A binder for this CARD domain-containing protein from Bilateria faces a surface of mixed chemistry. Aromatic and aliphatic side chains lie on its helices among histidines, threonines and acidic groups, so a partner must cover nonpolar surface without leaving polar groups stripped of water and unpaired. The binder examined here is a nanobody (VHH), varied in its three complementarity-determining loops, CDR1, CDR2 and CDR3.

The target sequence is: MDEKHKELLELHRSKFVRAIDVDRIYSILKSADVLSDDDISTINSQTSKTAKVEKLLDILPSKGMLAFQNLCHALETTYPHLLTLMFLGGNHKNATVATLTI

The starting nanobody is: QVQLVESGGGLVRTGGSLRLSCAASGSSSSIFLTKWYRQAPGLQREWIATIFSPILKLYASSVEGRFTGSRENEETVYLYLNNLEPEDTAVYYCEVLIFPHLEDYWGQGTQVTVSS

Predicted starting complex, target first:
Amino acid sequence: MDEKHKELLELHRSKFVRAIDVDRIYSILKSADVLSDDDISTINSQTSKTAKVEKLLDILPSKGMLAFQNLCHALETTYPHLLTLMFLGGNHKNATVATLTI
Amino acid sequence: QVQLVESGGGLVRTGGSLRLSCAASGSSSSIFLTKWYRQAPGLQREWIATIFSPILKLYASSVEGRFTGSRENEETVYLYLNNLEPEDTAVYYCEVLIFPHLEDYWGQGTQVTVSS
Repeated sequence: MDEKHKELLELHRSKFVRAIDVDRIYSILKSADVLSDDDISTINSQTSKTAKVEKLLDILPSKGMLAFQNLCHALETTYPHLLTLMFLGGNHKNATVATLTI
Repeated sequence: QVQLVESGGGLVRTGGSLRLSCAASGSSSSIFLTKWYRQAPGLQREWIATIFSPILKLYASSVEGRFTGSRENEETVYLYLNNLEPEDTAVYYCEVLIFPHLEDYWGQGTQVTVSS
């Protein structure tokens, strides 16, 4: 994983830990070959929802150059506000409108 | 090397419509997100839209409901400008972030002029 992407994940780690349910994103990350069945088993062995997200975030940096791109794809449909936080930050606080189109 | 080509600007009457395009050429890169800005003469550049995906789009209140961003494919994005007013007269810019390194690229700008 690119060092800039690792830094961006670390900057927002607490927000991810509080918001993400790993079960909502497993299928996307597995279909993209970011997570193996063994990885999912390791994450699921954690005792709490937040501990599962912590373990996911510990594993992801080792999953190659496309791990961050595929995480972003998974968040698009599940936790779009986390993408907004990562890439717009506080500079757009007063002008945000989300529009859903399928 | 990625290069951006902006097009679709021009002169239009009040109430008219335009379609701006921003096309990346070069390596087999995937656009992660597109930001649109505009700059009227003597004013600061204004953010107007961010397009993450077909289902996640953000607009400035000044253009919400009139402007619509979309992505044609991994290399080409559009901004549809509807119900244009003289106050929309500006140079319009696209900025794209491209995977995997989130490299930032800017277009040269396209002039939009709305006559009364």

Residues are numbered sequentially along each chain, not by an antibody convention. All structures and effects are computed rather than measured, each effect coming from a comparison of predicted interfaces. Every candidate is made from, and judged against, the best design so far, called the template. The starting nanobody has no reliably predicted placement on the target, so its residues cannot be assigned contacts.

The first candidate, F52D/Y59N/P100S, replaces two aromatic residues in CDR2 and a proline in CDR3 with small polar ones. It is predicted to bind worse, and its placement is also uncertain. The loss of aromatic surface may matter, as may a looser CDR3, but the three mutations cannot be separated.

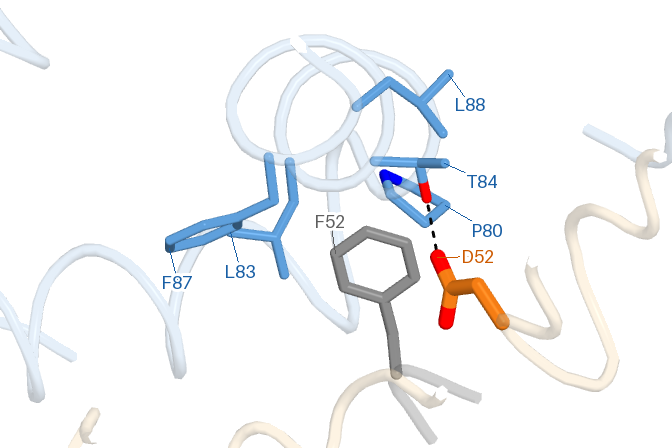
F52D is shown with the old side chain in gray, the new one in orange, and target residues including Leu83, Thr84 and Phe87 in blue. In every panel, a dashed line is a polar contact in that particular model; the text goes by what most predictions agree on, which may be fewer bonds.

L58S, made alone, exchanges a CDR2 leucine for a short hydroxyl side chain. The mutation is predicted to be deleterious. No dependable contacts explain this, although it suggests that the bulk or hydrophobicity of the binder's Leu58 is useful.

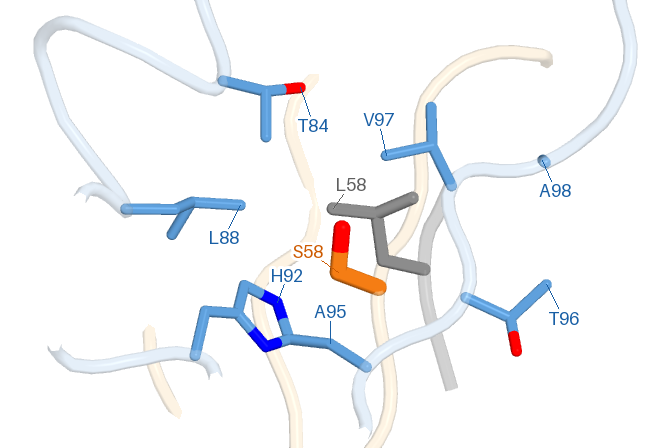
L58S is shown with target Thr84, Leu88 and Val97.

L58F/F99V puts an aromatic ring at the same position and removes one from CDR3. The pair is expected to reduce affinity. The binding mode remains undefined, and either substitution could be responsible.

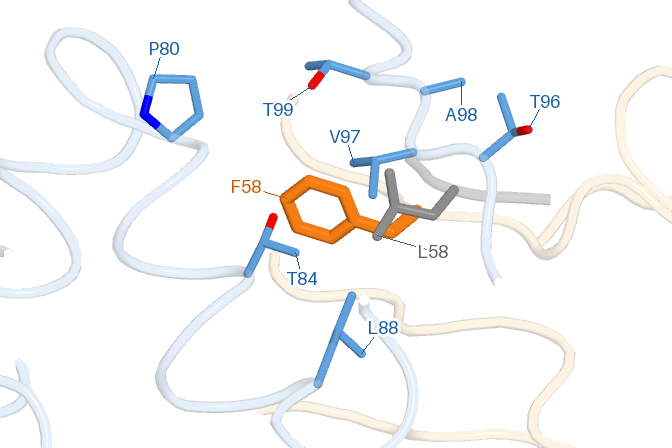
L58F is shown with target Pro80, Thr84 and Leu88.

In L56Y/K57D, another CDR2 leucine becomes tyrosine and the neighbouring positive charge turns negative. The modelled interface deteriorates. Without a settled pose, the effect of the larger ring cannot be distinguished from that of the charge reversal.

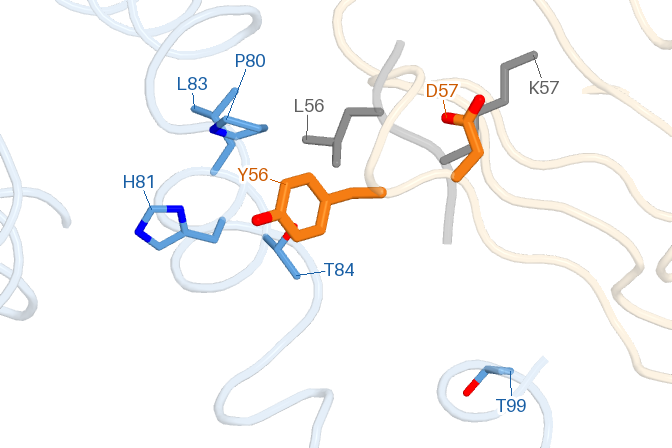
L56Y/K57D is shown with target Pro80, His81, Leu83 and Thr99.

F52Y/K57E/L58W adds a hydroxyl to the binder's Phe52, reverses the charge of Lys57 and enlarges Leu58 to tryptophan. Together these mutations are predicted to weaken binding. No contacts can be trusted, and although both candidates with an acid at position 57 fare poorly, neither isolates that change.

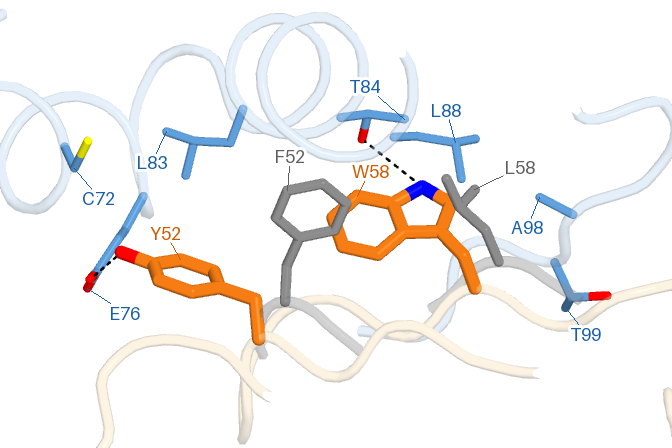
F52Y and L58W are shown with target Glu76, Leu83, Thr84 and Leu88.

I55R/L58D replaces two aliphatic CDR2 residues with oppositely charged ones. This candidate is predicted to bind worse, again without a clear placement. Given the result with serine, a polar residue at position 58 is a plausible cause, but the arginine's contribution is unknown.

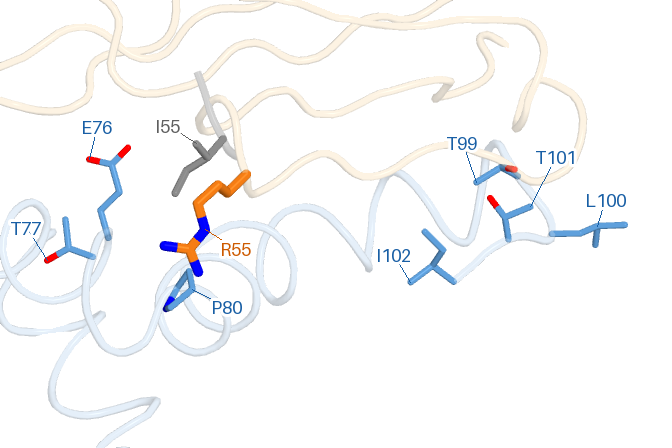
I55R is shown with target Glu76, Thr77 and Pro80.

F32L trades an aromatic ring in CDR1 for a smaller side chain that is still hydrophobic. It is predicted to be neutral and is not retained. Since neither version docks convincingly, the comparison says little about what this position could contribute to a formed interface.

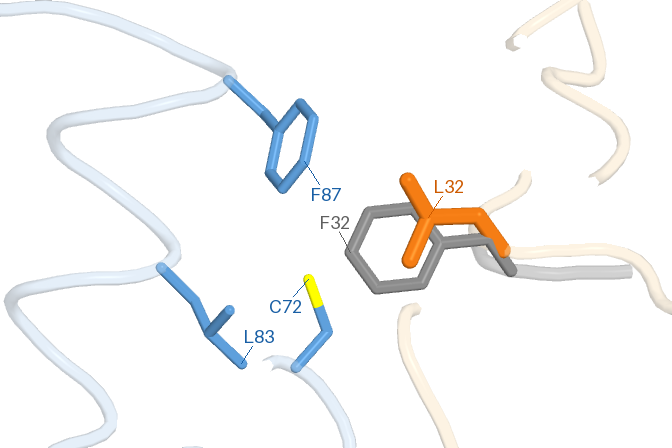
F32L is shown with target Cys72, Leu83 and Phe87.

F52Y on its own adds a single hydroxyl to the CDR2 phenyl ring. The change is expected to reduce affinity. The pose is unresolved, but one reading is that the tip of this ring needs nonpolar surroundings, where a hydroxyl would lose its water without finding a partner.

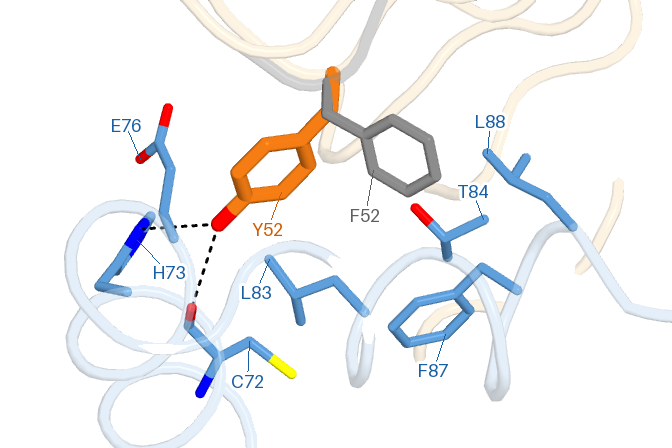
F52Y is shown with target Glu76, Leu83, Thr84 and Phe87.

S30H/F99L introduces an imidazole into CDR1 and replaces the CDR3 phenylalanine with leucine. Predicted binding is essentially unchanged, so the template stays as it is. No defined contacts emerge for either residue.

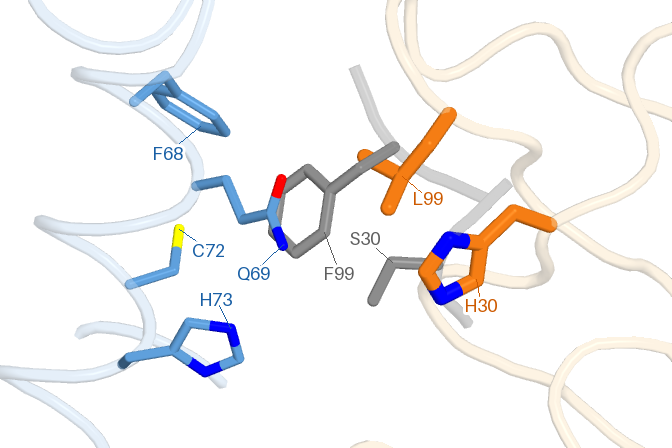
S30H/F99L is shown with target Phe68, Gln69, Cys72 and His73.

F32R/L33F places a positive charge in CDR1 and moves its aromatic ring one position along. The combination is predicted to be deleterious, and the complex remains ill defined. Leucine is tolerated at position 32, so charge may be unwelcome there, though the extra bulk at 33 could equally be the cause.

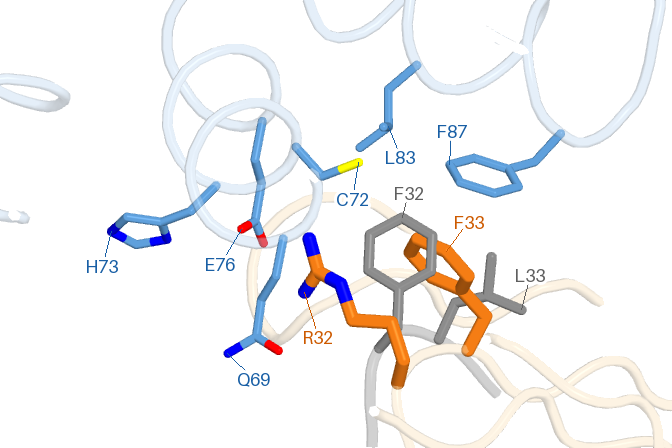
F32R/L33F is shown with target Cys72, Glu76, Leu83 and Phe87.

I55V/L102D shortens a CDR2 isoleucine by one carbon and makes a CDR3 leucine acidic. Affinity is expected to stay about the same, and neither mutation is kept. With no reliable pose on either side, this is weak evidence that the original residues are dispensable.

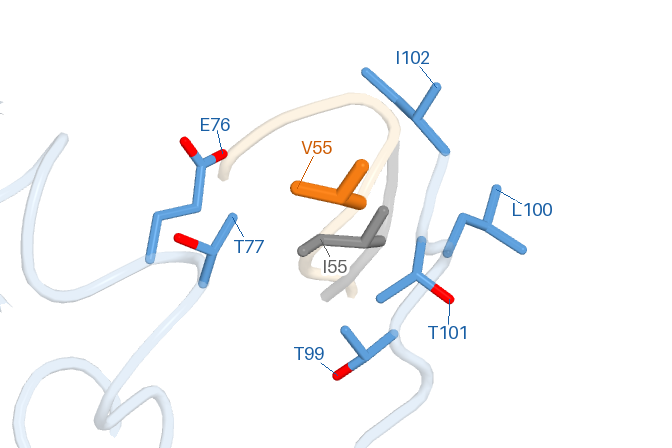
I55V is shown with target Glu76, Thr77, Thr101 and Ile102.

F52A/L58V trims two hydrophobic CDR2 side chains without adding polarity. The modelled interface deteriorates. Contacts again offer no explanation, but the result fits the other substitutions at these positions and suggests that size and shape matter as well as hydrophobicity.

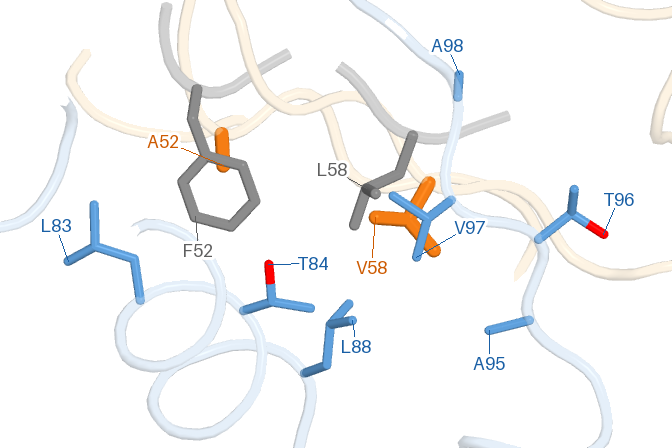
F52A/L58V is shown with target Leu83, Thr84 and Leu88.

S30N/I55R/P100A alters all three loops of the still unplaced starting design, replacing a serine with an amide, an isoleucine with a cation and a proline with alanine. The candidate is predicted to bind far better and becomes the template. It has a well-defined pose, in which the binder's Asn30 forms a hydrogen bond with target Gln69. Arg55 only grazes target Thr77, Thr101 and Ile102, and Ala100 makes marginal contact with target Asp2.

These modest contacts hardly account for so large a gain. Removing the proline may let CDR3 adopt a more suitable backbone conformation, and the arginine may complement the nearby acidic Glu76 of the target. No single mutation can take the credit, and the earlier I55R/L58D shows that the arginine does not guarantee improvement.

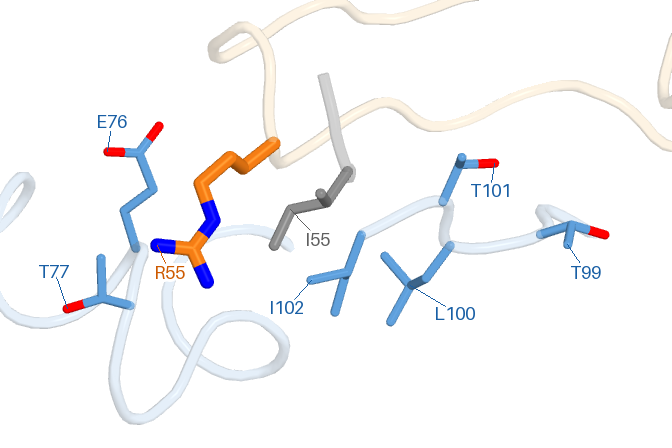
I55R is shown with target Glu76, Thr77, Thr101 and Ile102.

F99W enlarges a CDR3 residue that, in the new template, rests against target Phe68 and Gln69 and makes a backbone hydrogen bond to target His5. The mutation is predicted to strengthen binding and is carried forward. Trp99 preserves those interactions and also reaches target Cys72, while the binder's Phe32 loses its contact with that cysteine. The larger indole probably covers this part of the helix more completely than a phenyl ring does.

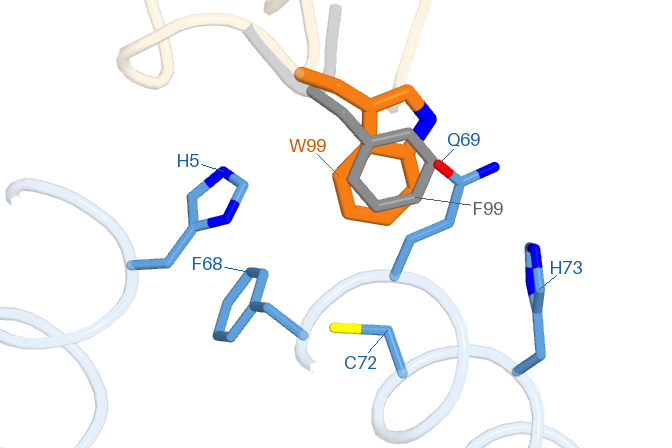
F99W is shown with target His5, Phe68, Gln69 and Cys72.

S53K substitutes a long, positively charged side chain for a CDR2 serine that hydrogen-bonds to target Glu76. The modelled interface deteriorates sharply, and the serine is kept. Lys53 lies against target His73 instead of pairing with the glutamate. Elsewhere, the binder's Arg55 and Leu56 gain backbone hydrogen bonds to Glu76, but its Phe52 loses contact with target Thr84 and its Lys35 loses a hydrogen bond to the backbone of target Phe87. The likely explanation is geometric: serine places a donor at a suitable distance from the carboxylate, whereas lysine overshoots it and shifts the surrounding interface despite its complementary charge.

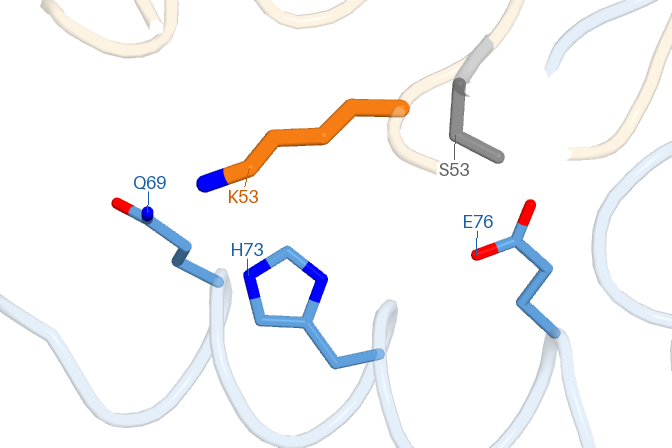
S53K is shown with target Gln69, His73 and Glu76.

F32L/P54E changes a CDR1 phenylalanine that touches target Phe87 and a CDR2 proline that has no consistent target contact. The pair is expected to enhance affinity and is adopted. Leu32 maintains the contact with Phe87, and Glu54 merely brushes target Leu100. The binder's Phe52 now also reaches target Leu88, while its Lys35 loses the hydrogen bond to the Phe87 backbone and its Leu56 no longer rests on target Glu76. Replacing the proline may allow CDR2 to seat its phenyl ring better. F32L alone is neutral in the starting design, but that background is too different to assign the gain to P54E.

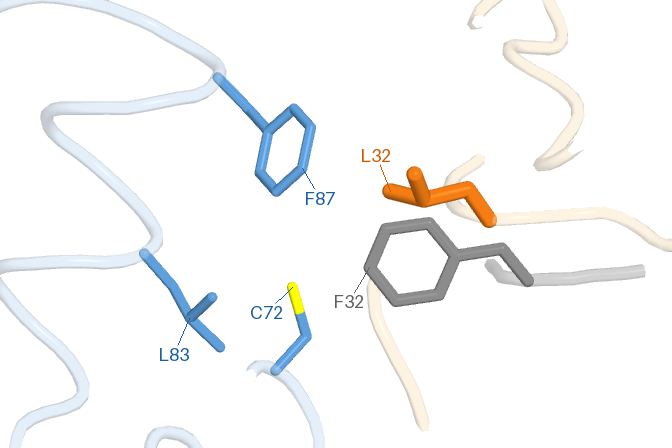
F32L is shown with target Cys72, Leu83 and Phe87.

The best design overall therefore carries S30N/F32L/P54E/I55R/F99W/P100A. It has a confidently modelled interface and is predicted to bind far better than the starting nanobody.

Its sequence is: QVQLVESGGGLVRTGGSLRLSCAASGSSSNILLTKWYRQAPGLQREWIATIFSERLKLYASSVEGRFTGSRENEETVYLYLNNLEPEDTAVYYCEVLIWAHLEDYWGQGTQVTVSS

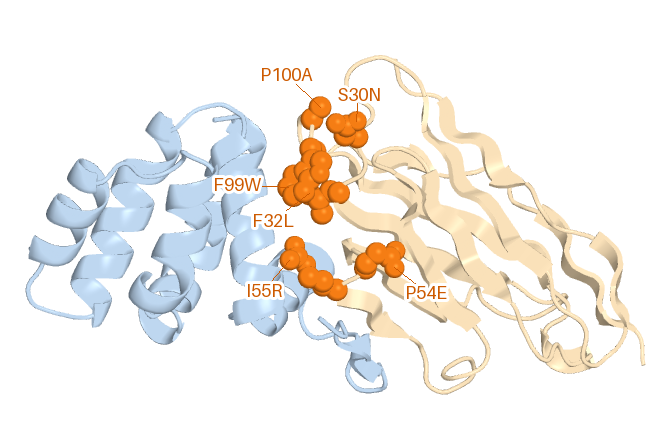
The final complex is shown with the target in pale blue, the binder in pale orange and the side chains that differ from the start as orange spheres.

Against this target, the predictions favor a hydrophobic centre built around the binder's Phe52, which contacts target Leu83, Thr84, Phe87 and Leu88. Binder leucines surround it, with Leu32, Leu33 and Leu97 on target Phe87, Leu56 on target Pro80 and Leu83, and Leu58 on target Thr84. This arrangement may explain why every candidate altering position 52 or 58 fares worse. In CDR3, a large aromatic residue is favored at position 99, where tryptophan spans target Phe68, Gln69 and Cys72. Beside it, the binder's His101 hydrogen-bonds to target Asp2, and its Leu102 covers target Lys4, His5 and Leu8.

Among the polar groups, target Glu76 is met by a short hydrogen-bond donor at binder position 53 and, in the final model, by a salt bridge from Arg55. The backbones of the binder's Lys57 and Tyr59 pair with those of target Ala98 and Thr96, respectively. The framework supports this region, with Trp47 against target His92 and Ala95 and Glu64 hydrogen-bonded to target Thr96.

The predictions also lean towards replacing the binder's prolines at 54 and 100, although neither change is tested alone. They argue against shrinking Phe52 or adding polarity to it, against a small polar residue in place of Leu58, and most strongly against exchanging Ser53 for a long side chain such as lysine, even with an opposite charge close by on the target.